An arginine on a loop of the target, a flavin reductase family protein from the Asgard group, met two acidic side chains of the starting nanobody. Around it lay serine-rich loops, further basic residues and a largely nonpolar patch.

Target sequence: MLKKIEKGNSDLYPNPVALISAEYEGKESIITLAWVGTVCSSPPMVSISIRPSRFSYELVKSSREFVINIPTSSMIKQINLCGSKSGKTTDKWRICGFTKQLSKTISVPAIAECPVNMECKVTQVISLGSHEMFIAEVTQVHKDPDIHEKDGEMVVFARGKGGNYGKISRIM

Starting nanobody: QVQLQESGGGLVQPGGSLRLSCAASGSVSSIDAMGWYRQPPGKQREWVATITFDGVIYYADSVKGRFAISRDNAKNTVYLQMNDLKPEDTAVYYCNAEEMWDDSWGQGTQVTVSS

Co-folded model of the target and the binder:
Amino acid sequence: MLKKIEKGNSDLYPNPVALISAEYEGKESIITLAWVGTVCSSPPMVSISIRPSRFSYELVKSSREFVINIPTSSMIKQINLCGSKSGKTTDKWRICGFTKQLSKTISVPAIAECPVNMECKVTQVISLGSHEMFIAEVTQVHKDPDIHEKDGEMVVFARGKGGNYGKISRIM
Amino acid sequence: QVQLQESGGGLVQPGGSLRLSCAASGSVSSIDAMGWYRQPPGKQREWVATITFDGVIYYADSVKGRFAISRDNAKNTVYLQMNDLKPEDTAVYYCNAEEMWDDSWGQGTQVTVSS
């Protein structure tokens, strides 16, 4: 009965946590995003939403390519670094200790340590307000052979002050 | 919580200048970047300029060369110097503070450029 009523806001939780790698003309970066989603099954398409103020925005907009890398709970420090520091002044590949994995369909490297990598080619960019949404076709997926043993280590962002990282447990 | 207070808006003729200010208060240690957005009449809010905690500055193409963003770290205040103003710059200007997982917004200050 006694729900609190609020002005419209972004209260869709939990969110997946993803590391987005991007590259353009020798410049590269990684950004942590939670506003990532599947938007179409055929063709397989995803969306990511990025602030125009972020260095990775320039890279993705210019190259029209990115990789979605799915991190594990062992990578919380790297998730925080990639979400808060500017790639213009910080070499995120080096400081996070990530290993580059060659992509098959695009030039952007994947993060080898992440158990899932999704190669993406941008098909549409939608201006919204504080963010722009990139819609992309998923052209290749790489999965660790033991991915099913790692599902419980995937990271979500849950509601809470100061942010709450969570893991997934199987209900069934 | 981060609270933002804008000031400095007003009416100005084309070619004129204005300086906007935005003071941040509250839990300011969590701020990764501050910047400005604007909402022209009948249009969507659009990004203008941002300065990150470590001093990296970005501008929208439409304002590059005319607007300058700066920050006074001691006052947790960002400024937007707007020069060579055009009628197309007429909008409500909003201050924004970016946190890793959240945003804070000011209430906006009106800038009107007309002869």
């Amino acid at each position: 009965m006694l729900k609190k009523i609020e002005k419209g806001n972004s209260d869709l939780y939990p969110n997946p946590v993803a590391l987005i790698s991007a590259e353009y003309e020798g410049k590269e970066s990684i950004i942590t995003l939670a506003w990532v989603g599947t938007v179409c099954s055929s063709p397989p398409m995803v969306s990511i939403s990025i602030r125009p103020s972020r260095f990775s925005y320039e890279l993705v907009k210019s190259s029209r390519e990115f990789v979605i890398n799915i991190p594990t709970s062992s990578m919380i420090k790297q998730i925080n670094l990639c979400g808060s520091k500017s790639g213009k002044t910080t070499d995120k590949w080096r400081i996070c200790g990530f290993t580059k994995q060659l992509s098959k369909t695009i030039s952007v490297p994947a993060i080898a340590e992440c158990p899932v990598n999704m190669e993406c080619k941008v098909t549409q960019v939608i201006s919204l307000g504080s963010h722009e949404m990139f819609i992309a076709e998923v052209t290749q997926v790489h999965k660790d052979p033991d991915i099913h043993e790692k599902d419980g280590e995937m990271v979500v962002f849950a509601r809470g002050k100061g942010g709450n990282y969570g893991k997934i447990s199987r209900i069934m | 919580q981060v609270q933002l207070q804008e000031s400095g808006g007003g009416l100005v003729q084309p070619g004129g200048s204005l300086r906007l200010s935005c003071a941040a208060s509250g839990s300011v240690s969590s701020i990764d970047a501050m910047g400005w957005y604007r909402q022209p009449p009948g249009k969507q809010r659009e990004w203008v300029a941002t300065i990150t905690f470590d001093g990296v500055i970005y501008y929208a193409d439409s304002v590059k060369g005319r607007f300058a963003i700066s920050r006074d770290n001691a006052k947790n205040t960002v400024y937007l110097q707007m020069n060579d103003l055009k009628p197309e710059d007429t909008a409500v200007y909003y201050c924004n503070a970016e946190e890793m997982w959240d945003d804070s917004w000011g209430q906006g200050t009106q800038v009107t450029v007309s002869s």

The structures were computed, and each effect rests on a model's assessment of the interface rather than on measurement. Residues are numbered sequentially along each chain, not by an antibody scheme.

That arginine, R51, formed salt bridges with E98 and D103 in the binder's CDR3. From the same loop, M100 lay against a target helix and W101 covered the nonpolar patch. CDR2 faced target S53, S86, K88 and T89, while CDR1 touched target S84. This design served as the first lead.

The first mutant carried A33→G in CDR1, and its predicted binding was essentially unchanged. Neither alanine nor glycine made a steady contact with the target. Elsewhere, binder Y58 lost its packing on target S53 and binder E98 its salt bridge to target R51, without evident cost. The substitution was not kept.

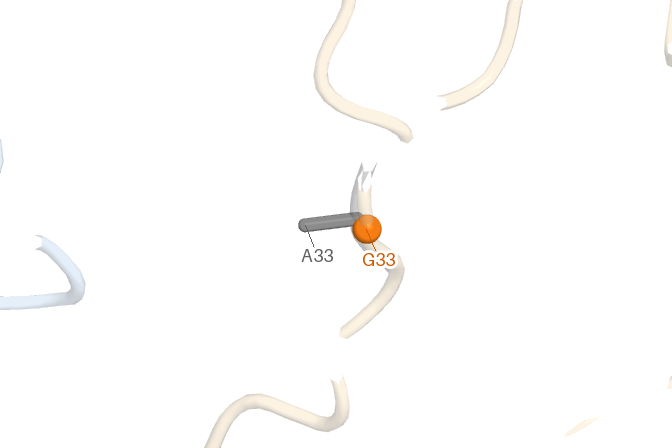
The A33→G site, with the old side chain in gray and the new residue in orange; target residues, blue in close-ups, are too distant to appear here. In every panel, a dashed line is a polar contact in that particular model; only those that persist from model to model count as bonds in the text.

E98→H, in CDR3, was expected to weaken binding. Glutamate had packed against target R51, paired with its charge and hydrogen-bonded to target S53. Histidine still touched the arginine and formed a hydrogen bond with it, but the salt bridge and the serine contact were gone. A rigid, mostly neutral ring was probably a poor replacement for a flexible polar arm.

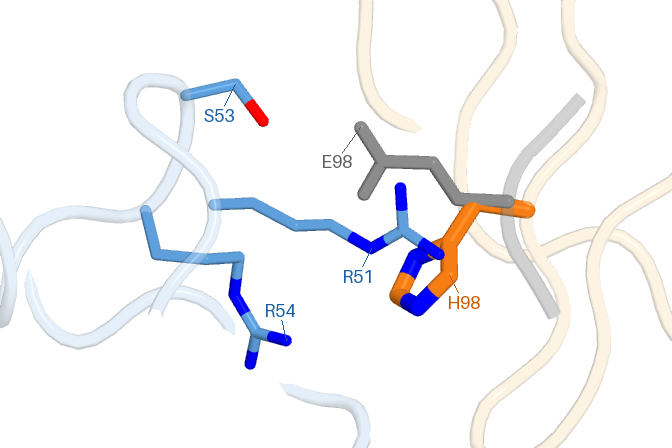
E98→H beside target R51, S53 and R54.

The computed effect of T52→F, in CDR2, was favorable. Threonine had made no lasting contact, whereas phenylalanine reached target R54 and S86. An aromatic ring offers a broad face on which an arginine can rest, and this added packing plausibly explained the gain. The mutant became the current lead.

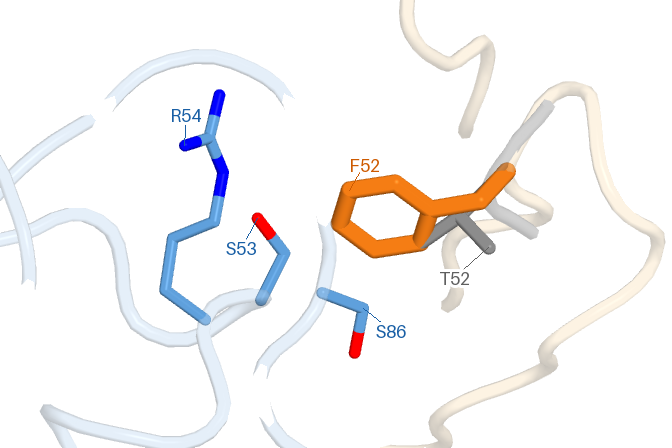
T52→F with target S53, R54 and S86.

The E98→Q mutant was likely to bind about as well as the current lead. Glutamine gave up the salt bridges that glutamate now made with target R51 and R54, but preserved the packing on R51 and the hydrogen bond to S53. The backbone of binder E99 also gained a hydrogen bond to target R51. Similar shape and polarity apparently made up for the missing charge. The lead retained E98.

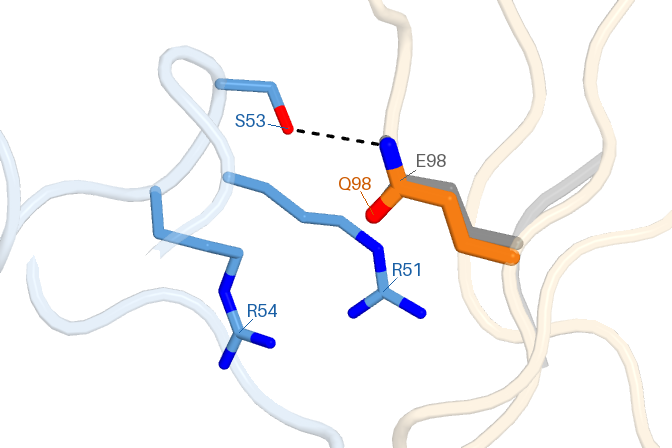
E98→Q beside target R51, S53 and R54.

With D32→H in CDR1, modelled binding improved. Both side chains rested on target S84, but histidine added a hydrogen bond to target R54. That bond may have outweighed the loss of another, between binder framework residue Y37 and the backbone of target S130. H32 joined F52 in the current lead.

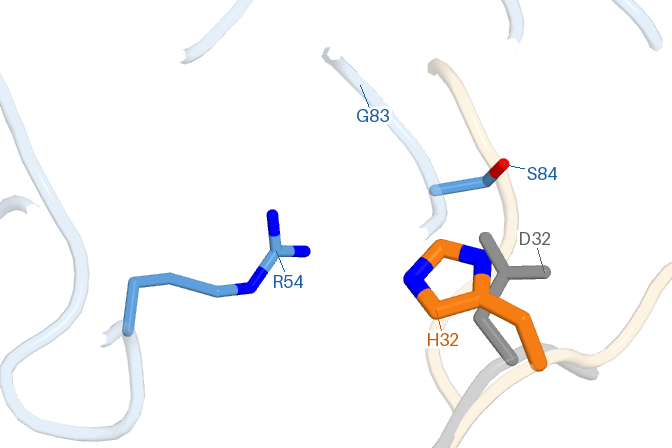
D32→H with target R54, G83 and S84.

F52→L was predicted to reduce affinity. Leucine maintained contact with target S86 but no longer lay against target R54. Hydrophobicity alone therefore seemed insufficient at this CDR2 position, where the reach and flatness of the ring probably mattered.

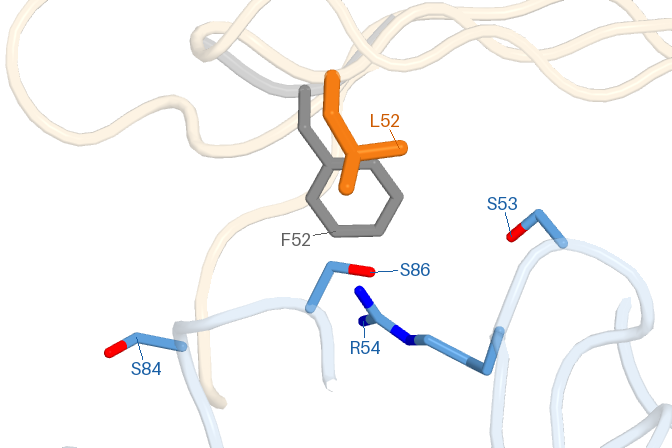
F52→L among target S53, R54, S84 and S86.

The effect of H32→S on computed binding was detrimental. Serine made no steady target contact, forfeiting both the hydrogen bond to R54 and the packing on S84. Its hydroxyl can form hydrogen bonds, but the side chain was presumably too short to reach these partners.

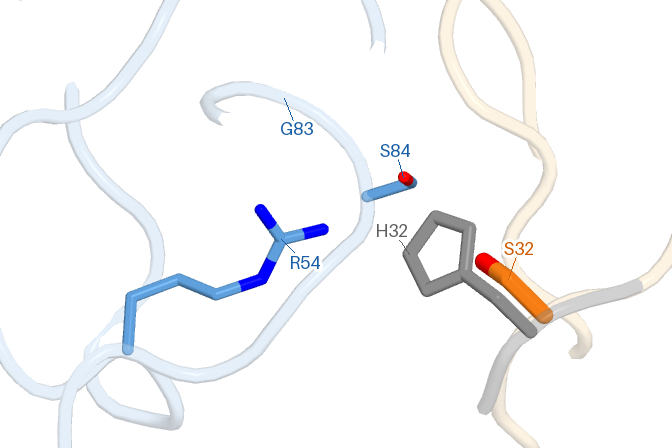
H32→S with target R54, G83 and S84.

The E98→M mutant was expected to bind far less avidly than the current lead. Methionine still lay along target R51, but the salt bridges to R51 and R54 disappeared, and recovery of the bond from binder Y37 to the target S130 backbone did not compensate. Since neutral glutamine had been tolerated in an earlier lead, lost charge was unlikely to be the whole explanation. More probably, a nonpolar side chain was ill suited to a place beside two arginines.

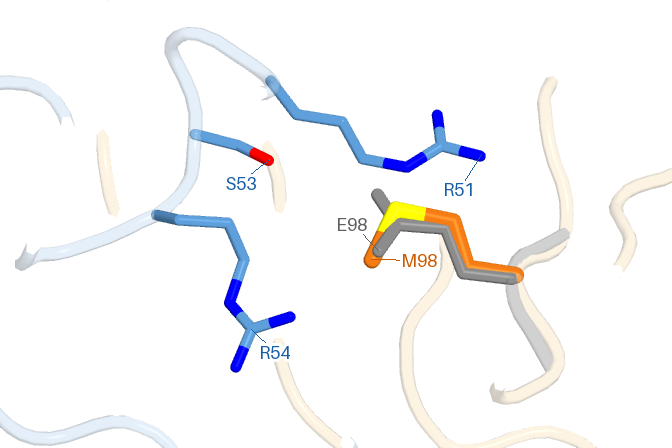
E98→M beside target R51, S53 and R54.

With D54→Q in CDR2, predicted binding was severely impaired. Aspartate had only grazed target T89, and the mutant could not be placed on the target with confidence, so the contacts did not explain the loss. Removal of a negative charge near target K85 was one possible cause.

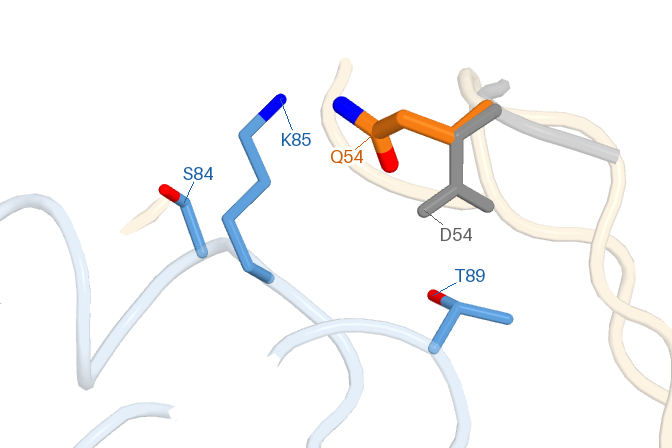
D54→Q, overlaid on the earlier design's pose, with target S84, K85 and T89.

Y58→H, also in CDR2, was expected to leave binding much as it was. Tyrosine had packed against target S53 and K88 and hydrogen-bonded to S86. Histidine kept the latter two contacts, bonded to the target S53 backbone and touched target F55. This exchange brought no clear advantage, and the current lead kept its tyrosine.

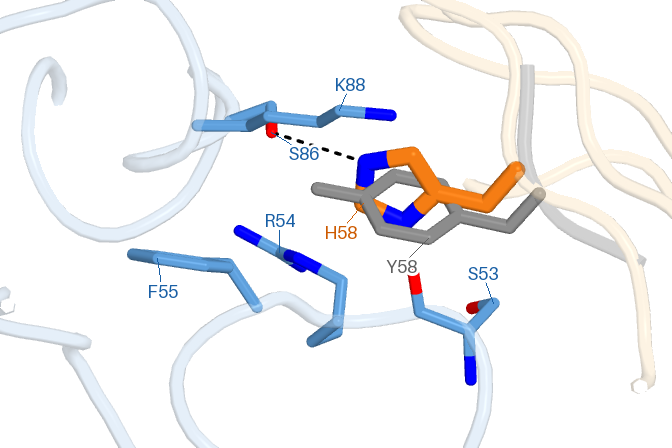
Y58→H among target S53, R54, F55, S86 and K88.

The combined effect of F52→L, D54→R and V56→L on modelled binding was strongly detrimental. Within CDR2, L52 lost target R54 and only brushed S86, while L56 kept valine's contacts with target K88 and T89 but not with S86. The binder's new arginine brought a positive charge close to target K85. Repulsion may have compounded the penalty already seen for F52→L, although the three contributions could not be separated.

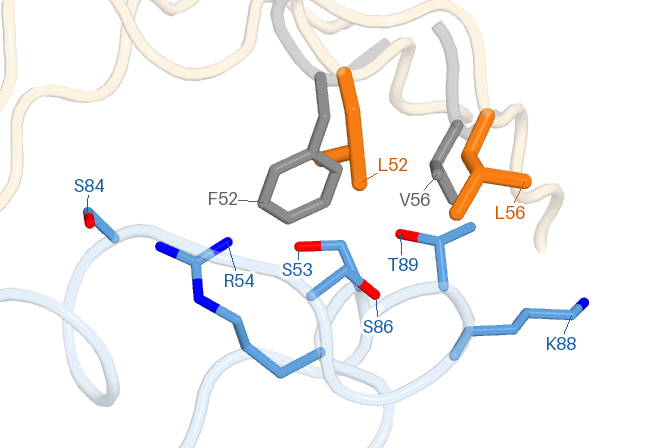
V56→L and F52→L with target S53, R54, S84, S86, K88 and T89.

The F52→N mutant was predicted to bind less avidly than the current lead. Asparagine lost the packing on target R54 and made only glancing contact with S86. Binder D54 gained a hydrogen bond to the target S86 backbone, but this did not offset the loss. A smaller polar residue had thus fallen short just as a smaller aliphatic one had, strengthening the case for the ring.

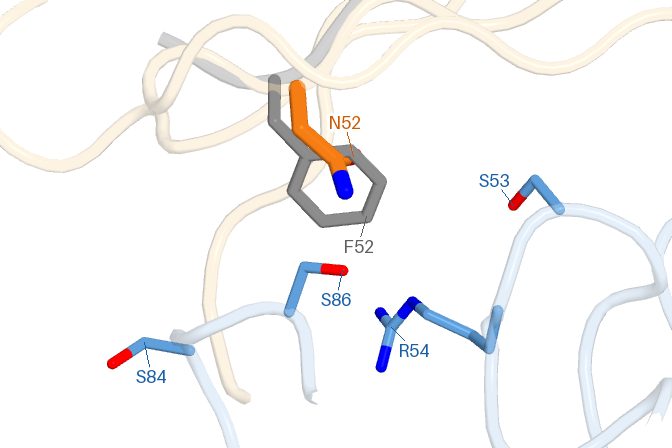
F52→N among target S53, R54, S84 and S86.

With M100→Q in CDR3, computed binding was impaired. Methionine had fitted against target T32 and the helical residues I79, N80 and G83. Glutamine packed only against G83, though it formed hydrogen bonds to the target's I79 backbone and to Y165. An amide must shed water to enter an interface, and the new bonds probably did not repay both that cost and the lost packing.

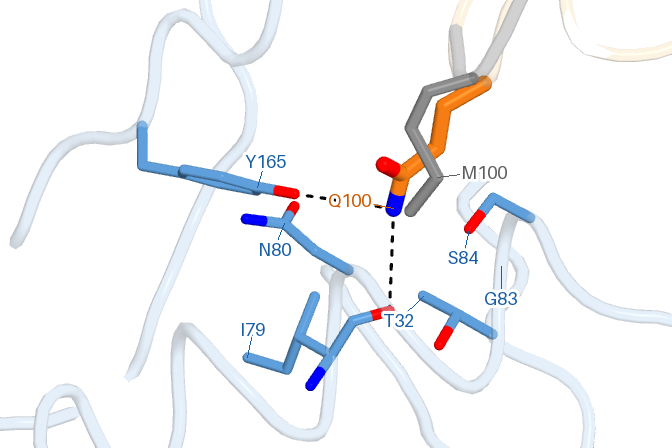
M100→Q with target T32, I79, N80, G83, S84 and Y165.

Together, D54→E and I57→L in CDR2 and W101→F in CDR3 were expected to improve binding. Where aspartate had skimmed target T89, the longer glutamate lay against target K85 and hydrogen-bonded to the S86 backbone. Binder residue 57 scarcely met target K88 in either form. Phenylalanine preserved tryptophan's packing on target V17, T32, A34, F157 and Y165, but the contact with L33 and the hydrogen bonds to R159 and Y165 were lost. The new contacts arose at E54, yet no substitution was tested alone, so none could be given the credit. All three entered the current lead.

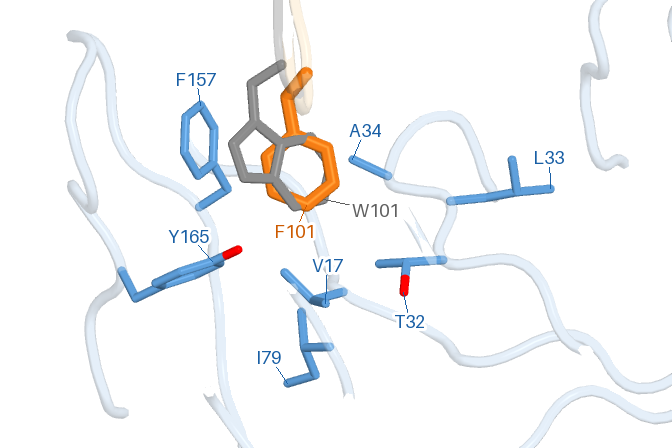
W101→F among target V17, T32, L33, A34, I79, F157 and Y165.

The predicted effect of Y58→V was favorable. Valine retained only the packing on target S53, giving up tyrosine's contacts with target F55 and K88 and its hydrogen bond to S86. The contacts therefore did not account for the improvement, though they suggested that the ring's additional interactions were dispensable. The substitution was kept.

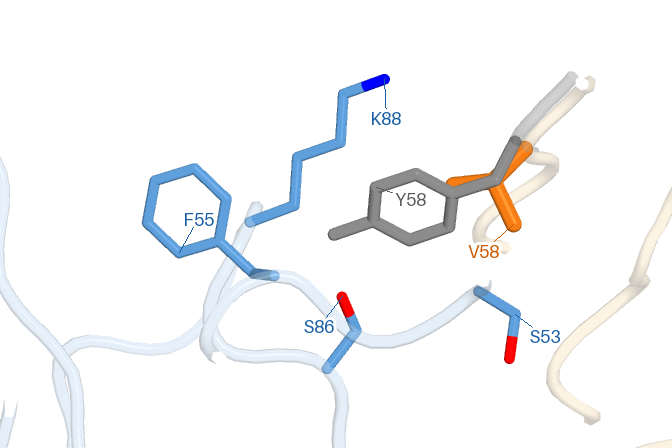
Y58→V with target S53, F55, S86 and K88.

This mutant was the best design overall, and it was predicted to bind far better than the starting nanobody. It carried D32→H, T52→F, D54→E, I57→L, Y58→V and W101→F.

Final nanobody: QVQLQESGGGLVQPGGSLRLSCAASGSVSSIHAMGWYRQPPGKQREWVATIFFEGVLVYADSVKGRFAISRDNAKNTVYLQMNDLKPEDTAVYYCNAEEMFDDSWGQGTQVTVSS

In its confidently modelled interface, binder E54 formed a salt bridge with target K85, binder D102 with target K161, and binder E98 and D103 with target R51. Binder F101 now touched target L33 as well. Binder H32 still rested on target S84, although its hydrogen bond to target R54 was absent.

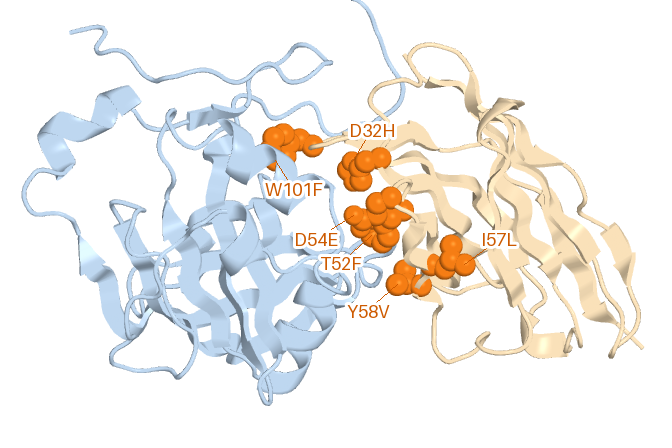
The whole final complex, with the target in pale blue, the binder in pale orange and the side chains that differ from the start as orange spheres.

For this target, the predictions favored a binder that met the basic loops with acidic side chains and the nonpolar patch with hydrophobic ones. In CDR3, that meant glutamate or the similarly shaped glutamine at 98, methionine at 100 against the helix, and an aromatic ring at 101. The binder's D102 and D103 and its framework residues Y37, Q44, W47 and W105 also made contacts, but were never varied. Histidine was preferred at 32 in CDR1. CDR2 fared best with phenylalanine at 52 against target R54, an acidic residue at 54 near target K85, and a compact valine at 58.

The predictions disfavored serine at binder position 32, smaller nonaromatic residues at 52, loss of the negative charge at 54, and histidine or methionine at 98. They also weighed against trading the packing at 100 for hydrogen bonds.